Student: The target is bacteriohemerythrin: MKWKEEFQHGIIWQDFQHKQLVGNINALISSVTTGNIDEKTFRKTARFVVEYCNTHFKIEEAYMKSHGYPRTNAHVAQHNEFIKELNMLLHEDSADYSEKSSVLLNNLLKLFAEHILTTDKYFAQFLIKHKLV

The starting antibody Fv, numbered sequentially along each chain, is: VH: QVQLQESGPGLVKPSETLSLTCTVSGFSISGYFWSWIRQPPGKGLEWIGYIVYDIALVFHSPLKSRVTISVDTSKNQFSLKLSSVTAADTAVYYCAKEISFEEGGGSGSNSILYWGQGTLVTVSS VL: DIQMTQSPSSLSASVGDRVTITCRASENVNNDLAWYQQKQGKAPKLLLYAADNLKDGVPSRFSGSGSGTDYTLTISSLQPEDFATYFCQHDLFRPWTFGQGTKLEIK

Computed backbone of the complex, before any changes:
Amino acid sequence: MKWKEEFQHGIIWQDFQHKQLVGNINALISSVTTGNIDEKTFRKTARFVVEYCNTHFKIEEAYMKSHGYPRTNAHVAQHNEFIKELNMLLHEDSADYSEKSSVLLNNLLKLFAEHILTTDKYFAQFLIKHKLV
Amino acid sequence: QVQLQESGPGLVKPSETLSLTCTVSGFSISGYFWSWIRQPPGKGLEWIGYIVYDIALVFHSPLKSRVTISVDTSKNQFSLKLSSVTAADTAVYYCAKEISFEEGGGSGSNSILYWGQGTLVTVSS
Amino acid sequence: DIQMTQSPSSLSASVGDRVTITCRASENVNNDLAWYQQKQGKAPKLLLYAADNLKDGVPSRFSGSGSGTDYTLTISSLQPEDFATYFCQHDLFRPWTFGQGTKLEIK
């Protein structure tokens, strides 16, 4: 999945973090395609995703609360649903790291398509319109 | 104005592949969400899945292994393939466009704004 | 998955009546809810989005209300062209799901 300029929402920190996510999605696609998935590789990718959630989601939520963003609750609900799905995957009692990596990839593709391209764009437009960046 | 038109065979034999194409006119396909939805006769609506750019995702878990959704940007078309069909796959199939940020007036809606006319696909020997 | 339950499943009414249809989500959908109208043999069409936003070109006799898990579509004065099947749908996060539909028939 190639980064496109149209993926940018105009918020420097948001666009940077989204670009990092796309880079990690591409690395995971390559790993799943080549069948080169062991526990260490899966855990490295999972750690990035957990750190992404702790950084990116929390920064967005802090801005939303500080500035009275009208769609805070809906946006946070999408964050919480992704974290719930991630936790279910990480706590699944299975050693099939190829399958777990395929599920993780699907979850990341859903996050990008359904949250980053749409929901995060709306939030970025709110910040720009109100000169909060 | 945006127009969506489904095309493909109206009759498919069991175990074969159902193949539909949606031709989009009046709007560029790139960067927007395009969906396939079906309605079995006398029943409710079922989301099959969607495509945006080259990312295709299938919602309906029982169909997941049998569905491929693809896009051809050069023809401004997106397509549905459903393999190994049975009589249970008989339905009206709709292609659809989701509401964009701009079209929804900044509301954050992801509802379906434009529907194709629908095409009945019957699975019968 | 969030399940959507509509009530009633069918309804008979006369022209001029005030009609309400309810939609209950299995969990909070944060007003990310749409209503569609489907006439016999036709594709659905969008009436309302984000719970209470009327789509352009839809008559003002249609309105939406509700929050959390409970939402209502109201037709304030029923017209002959309003006899159809109505669906609710949440769009909070995927998969999006539809209610089973409410058939509105002439009395």

Tutor: The structures and binding effects here, however believable, are computed rather than measured.

Student: With H: and L: marking the antibody's chains and target residues unprefixed, do H:Y53→S, H:D54→G and H:G108→S together weaken or strengthen binding?

Tutor: They greatly weaken predicted binding, leaving no reliable pose. H:Y53, in CDR-H2, lies against K4, E6, F7 and L117 and hydrogen-bonds to E6, while the other two make little contact. Losing the ring may matter most, but no edit is isolated.

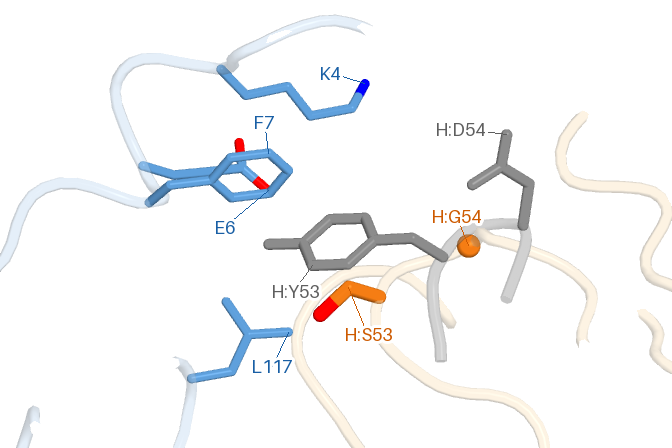
H:Y53→S and H:D54→G overlaid on the template's pose near K4, E6, F7 and L117, with old side chains gray, new ones orange and target residues blue. Dashes in these pictures mark polar contacts in a single prediction; the text goes by what most predictions agree on, which may be fewer bonds.

Student: True or false: relative to the template, our best design so far, H:F33→I would favor binding.

Tutor: False; it is predicted to disfavor binding strongly. This CDR-H1 phenylalanine rests on A113 and T118, and with isoleucine no dependable pose emerges. A smaller, branched side chain probably cannot replace the flat ring.

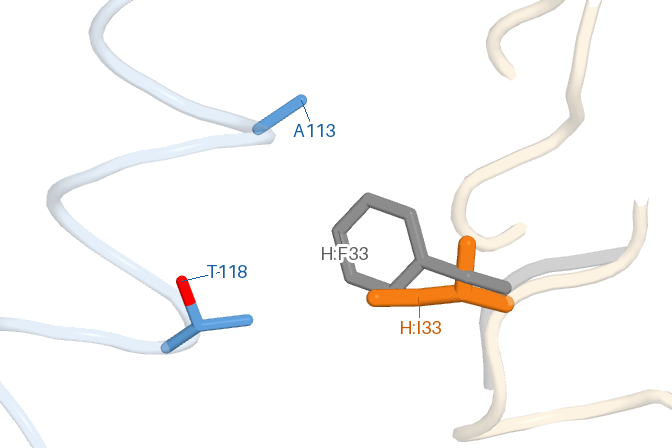
H:F33→I overlaid on the template's pose beside A113 and T118.

Student: Does L:D32→Q leave binding intact?

Tutor: Yes, and predicted binding improves. In CDR-L1, aspartate's salt bridge with R71 gives way to a hydrogen bond, and the longer glutamine reaches A74. L:F93 gains contact with A77 and Q78, though L:R94 loses its salt bridge to E114. The added packing seems to outweigh the lost charge pairing. This variant becomes the template.

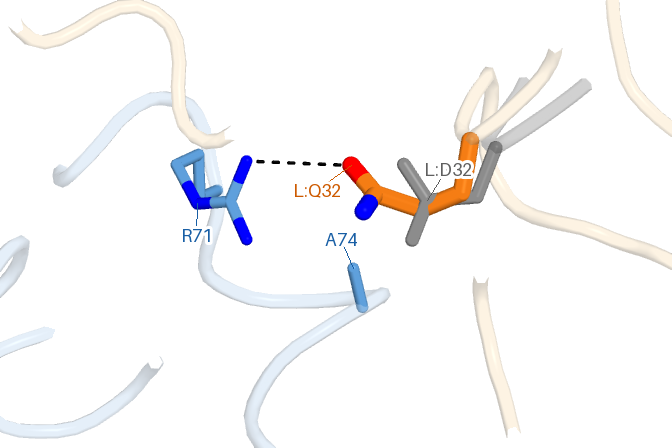
L:D32→Q with R71 and A74.

Student: On this template, does H:F33→I weaken or strengthen the association?

Tutor: It weakens the modelled association. Isoleucine keeps T118 but loses A113, and the pose shifts. H:D54 gains a salt bridge with K4, while H:Y53 loses its hydrogen bond to E6. The ring apparently helps seat the heavy chain in both templates.

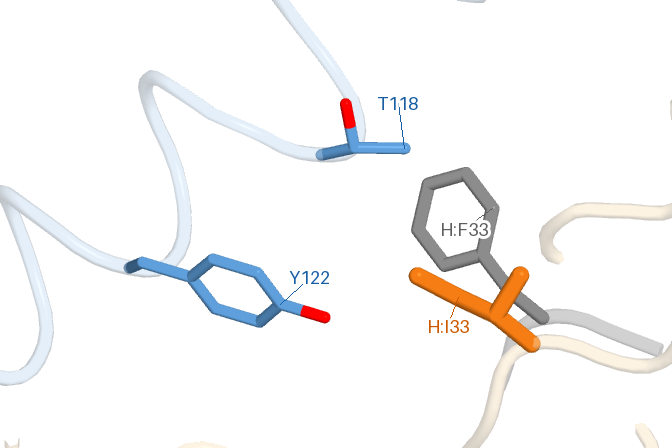
H:F33→I near T118 and Y122, with the template overlaid on the variant's pose.

Student: True or false: H:G108→Y would favor binding.

Tutor: False; it is expected to disfavor it. This CDR-H3 glycine only grazes R71 and Y122, and tyrosine finds no lasting contact. The pose moves, and the backbone hydrogen bond from H:S107 to R71 disappears. Perhaps the loop needs glycine's small size or flexibility.

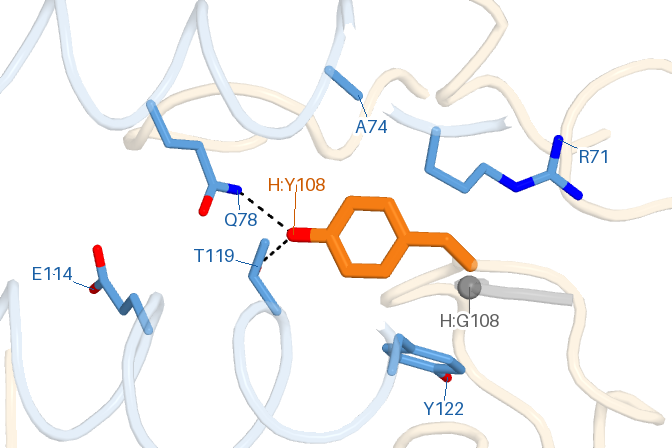
H:G108→Y with target residues including R71, A74 and Y122.

Student: Does L:L92→G leave binding intact?

Tutor: No, it severely impairs predicted binding. In CDR-L3, leucine nestles against A74 and A77, and its backbone hydrogen-bonds to Q78. The variant has no trustworthy pose, plausibly because glycine removes the nonpolar cover for those alanines and loosens the backbone.

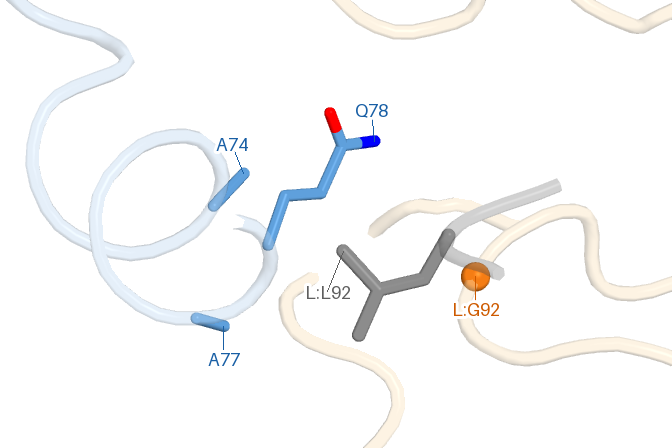
L:L92→G overlaid on the template's pose beside A74, A77 and Q78.

Student: Do H:F59→W, H:G106→L and H:S109→D together weaken or strengthen the association?

Tutor: Neither; predicted binding is about the same, so the template stays. H:W59 keeps K110 and adds a hydrogen bond to E114. H:L106 reaches Q125, F126 and K129, where glycine merely brushes Y122, and H:D109 retains the backbone bond to Y122. However, H:S107 loses its bond to R71, which may offset the gains.

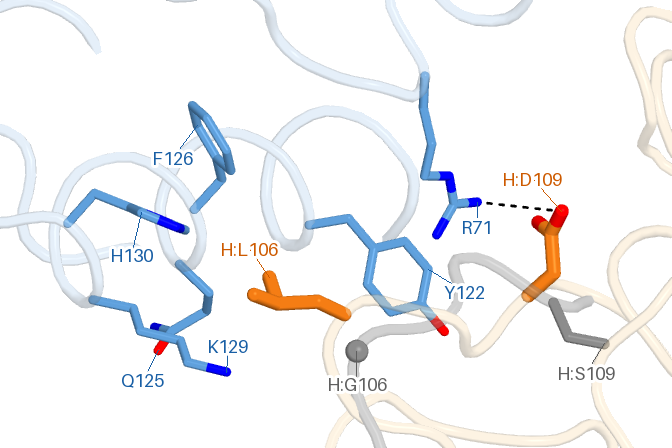
H:G106→L and H:S109→D with target residues including Y122, Q125, F126 and K129.

Student: True or false: H:G108→D would favor binding.

Tutor: False; computed binding is weaker. Aspartate turns a glancing contact with R71 into a salt bridge, but H:E102 loses its own with K121, and H:F101 trades K121 and Q125 for R71. The new charge pair seems to come at the expense of the rest of CDR-H3.

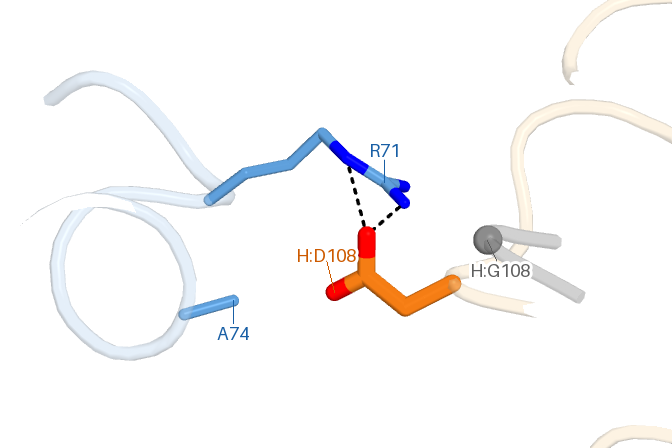
H:G108→D near R71 and A74, with the template overlaid on the variant's pose.

Student: Does L:F93→L leave binding intact?

Tutor: No, predicted binding falls sharply, and the pose becomes uncertain. This CDR-L3 phenylalanine spans A77, Q78 and E81 along a helix. Leucine is also nonpolar, so the ring's breadth probably matters.

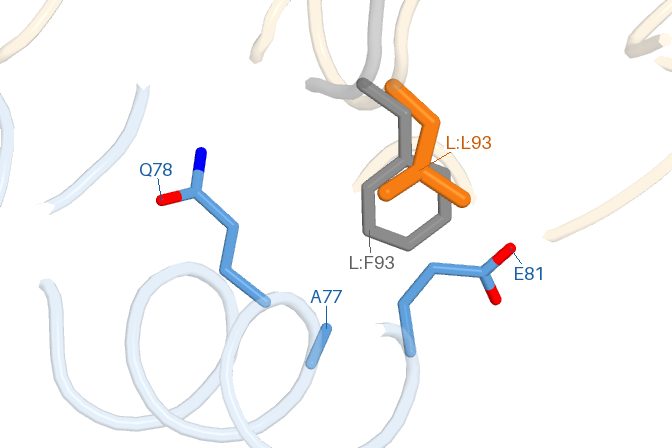
L:F93→L overlaid on the template's pose beside A77, Q78 and E81.

Student: Do H:V58→T, H:F101→Y and L:W96→F together weaken or strengthen the association?

Tutor: They greatly strengthen the modelled association, and this variant becomes the template. In CDR-H2, H:T58 brings a hydroxyl and hydrogen-bonds to E114, where valine has no stable contact. H:Y101 keeps Y122 and Q125 but releases K121, and neither residue at L:96 steadily touches the target. Elsewhere, H:L57 gains L109 and H:N110 bonds to T118, while H:F33 and H:Y50 lose A113. The new hydrogen bonds may help, but no single edit can take the credit.

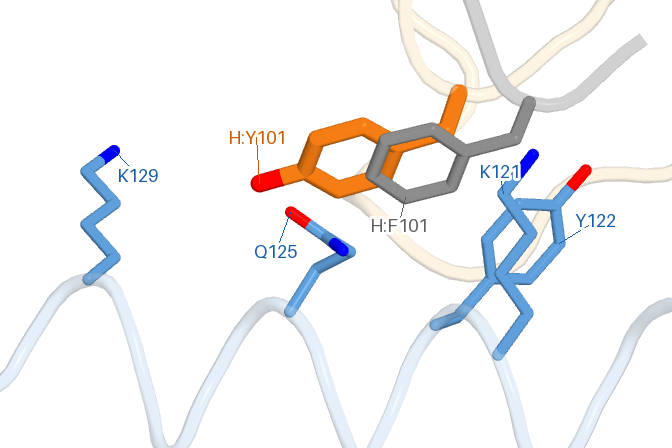
H:F101→Y with K121, Y122, Q125 and K129.

Student: True or false: combining H:I99→P, H:S107→M and L:Q32→N would favor binding.

Tutor: False; it is predicted to disfavor binding heavily. H:P99 gains a backbone bond to Y122, which isoleucine only skims, but H:M107 loses serine's backbone bond to R71, and L:N32 scarcely reaches A74. H:L57 also leaves L109. Any of these losses could contribute.

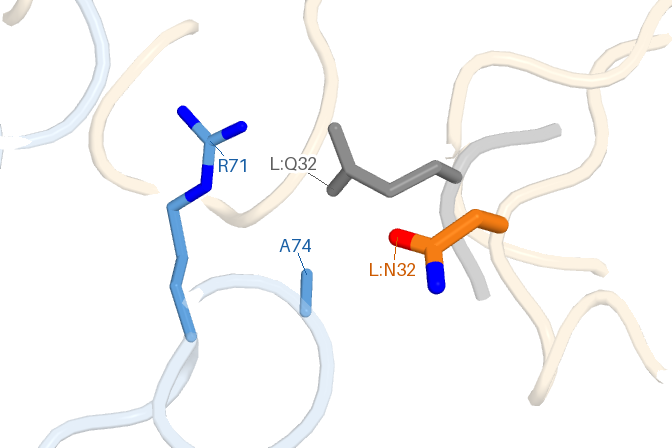
L:Q32→N, one of this variant's edits, with R71 and A74.

Student: Does L:Q32→N alone leave binding intact?

Tutor: No, it impairs predicted binding, though less than the combination does. Asparagine is one carbon shorter and only brushes R71 and A74, while H:N110 switches its hydrogen bond from T118 to Y122. Since aspartate is similarly short, glutamine's advantage is probably its reach to A74.

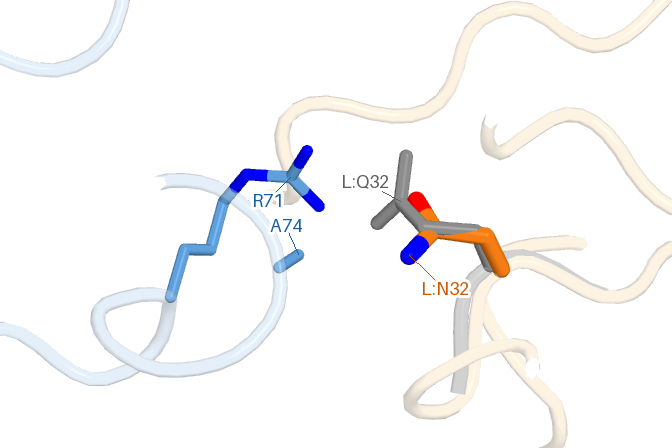
L:Q32→N with R71 and A74.

Student: Do H:I99→P, H:G108→P and L:Q32→N together weaken or strengthen the association?

Tutor: They weaken it greatly in the prediction. H:P108 sits more fully against R71 and Y122 than glycine, but H:P99 has no persistent contact and L:N32 again hardly meets A74. The bonds from H:T58 to E114 and H:S107 to R71 vanish. The rigid prolines may reshape CDR-H3, adding to asparagine's cost.

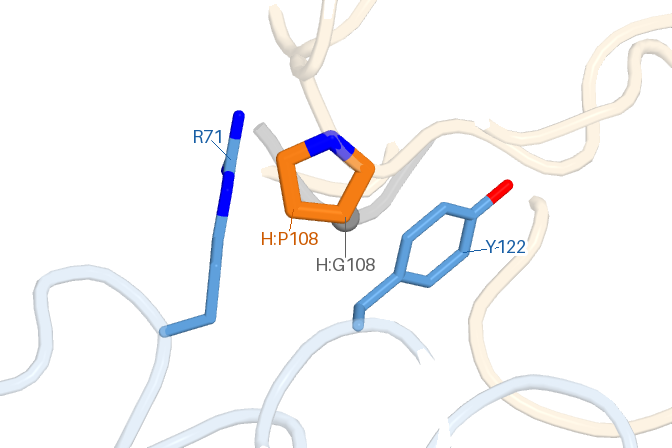
H:G108→P with R71 and Y122.

Student: True or false: H:Y50→N would favor binding.

Tutor: False; modelled binding is far weaker. This CDR-H2 tyrosine lies against E114 and hydrogen-bonds to it. Asparagine makes no lasting contact, and the antibody adopts a different pose. Although it can donate hydrogen bonds, it is probably too short here.

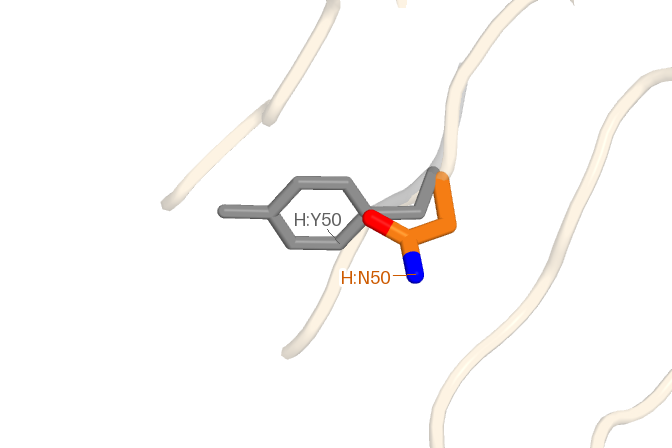
H:Y50→N, with the template overlaid on the variant's pose and no target residue close enough to draw.

Student: Which design is best overall?

Tutor: The one carrying L:D32→Q, H:V58→T, H:F101→Y and L:W96→F, predicted to bind far better than the start, with a confidently modelled interface: VH: QVQLQESGPGLVKPSETLSLTCTVSGFSISGYFWSWIRQPPGKGLEWIGYIVYDIALTFHSPLKSRVTISVDTSKNQFSLKLSSVTAADTAVYYCAKEISYEEGGGSGSNSILYWGQGTLVTVSS VL: DIQMTQSPSSLSASVGDRVTITCRASENVNNQLAWYQQKQGKAPKLLLYAADNLKDGVPSRFSGSGSGTDYTLTISSLQPEDFATYFCQHDLFRPFTFGQGTKLEIK

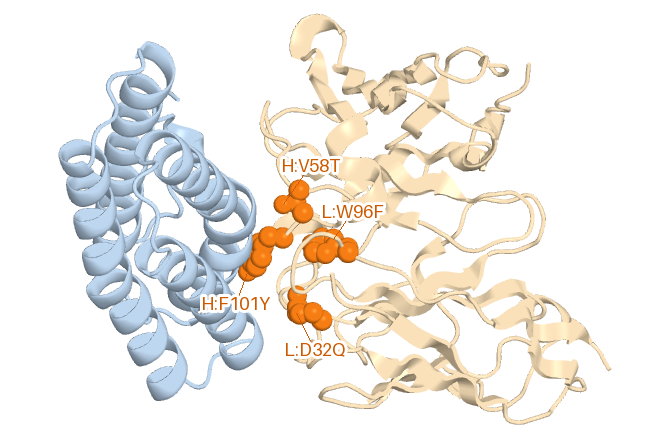
The final complex, with the target pale blue, the binder pale orange and side chains that differ from the start as orange spheres.

Student: What does this target want from a binder?

Tutor: The predictions favor aromatic rings against its helices: H:F33 on T118, H:Y50 on E114, L:F93 across A77, Q78 and E81, and probably H:Y53 at E6, F7 and L117. Around A74, they favor nonpolar leucine at L:92 and glutamine's long, neutral side chain at L:32. H:T58, H:Y101 and L:F96 are supported as a set.

In CDR-H3, they favor keeping glycine at H:108, along with the links from H:S107 to R71 and H:E102 to K121. They argue against shortening the side chains that carry the interface, against gaining a contact at the cost of established ones, and tentatively against prolines in CDR-H3.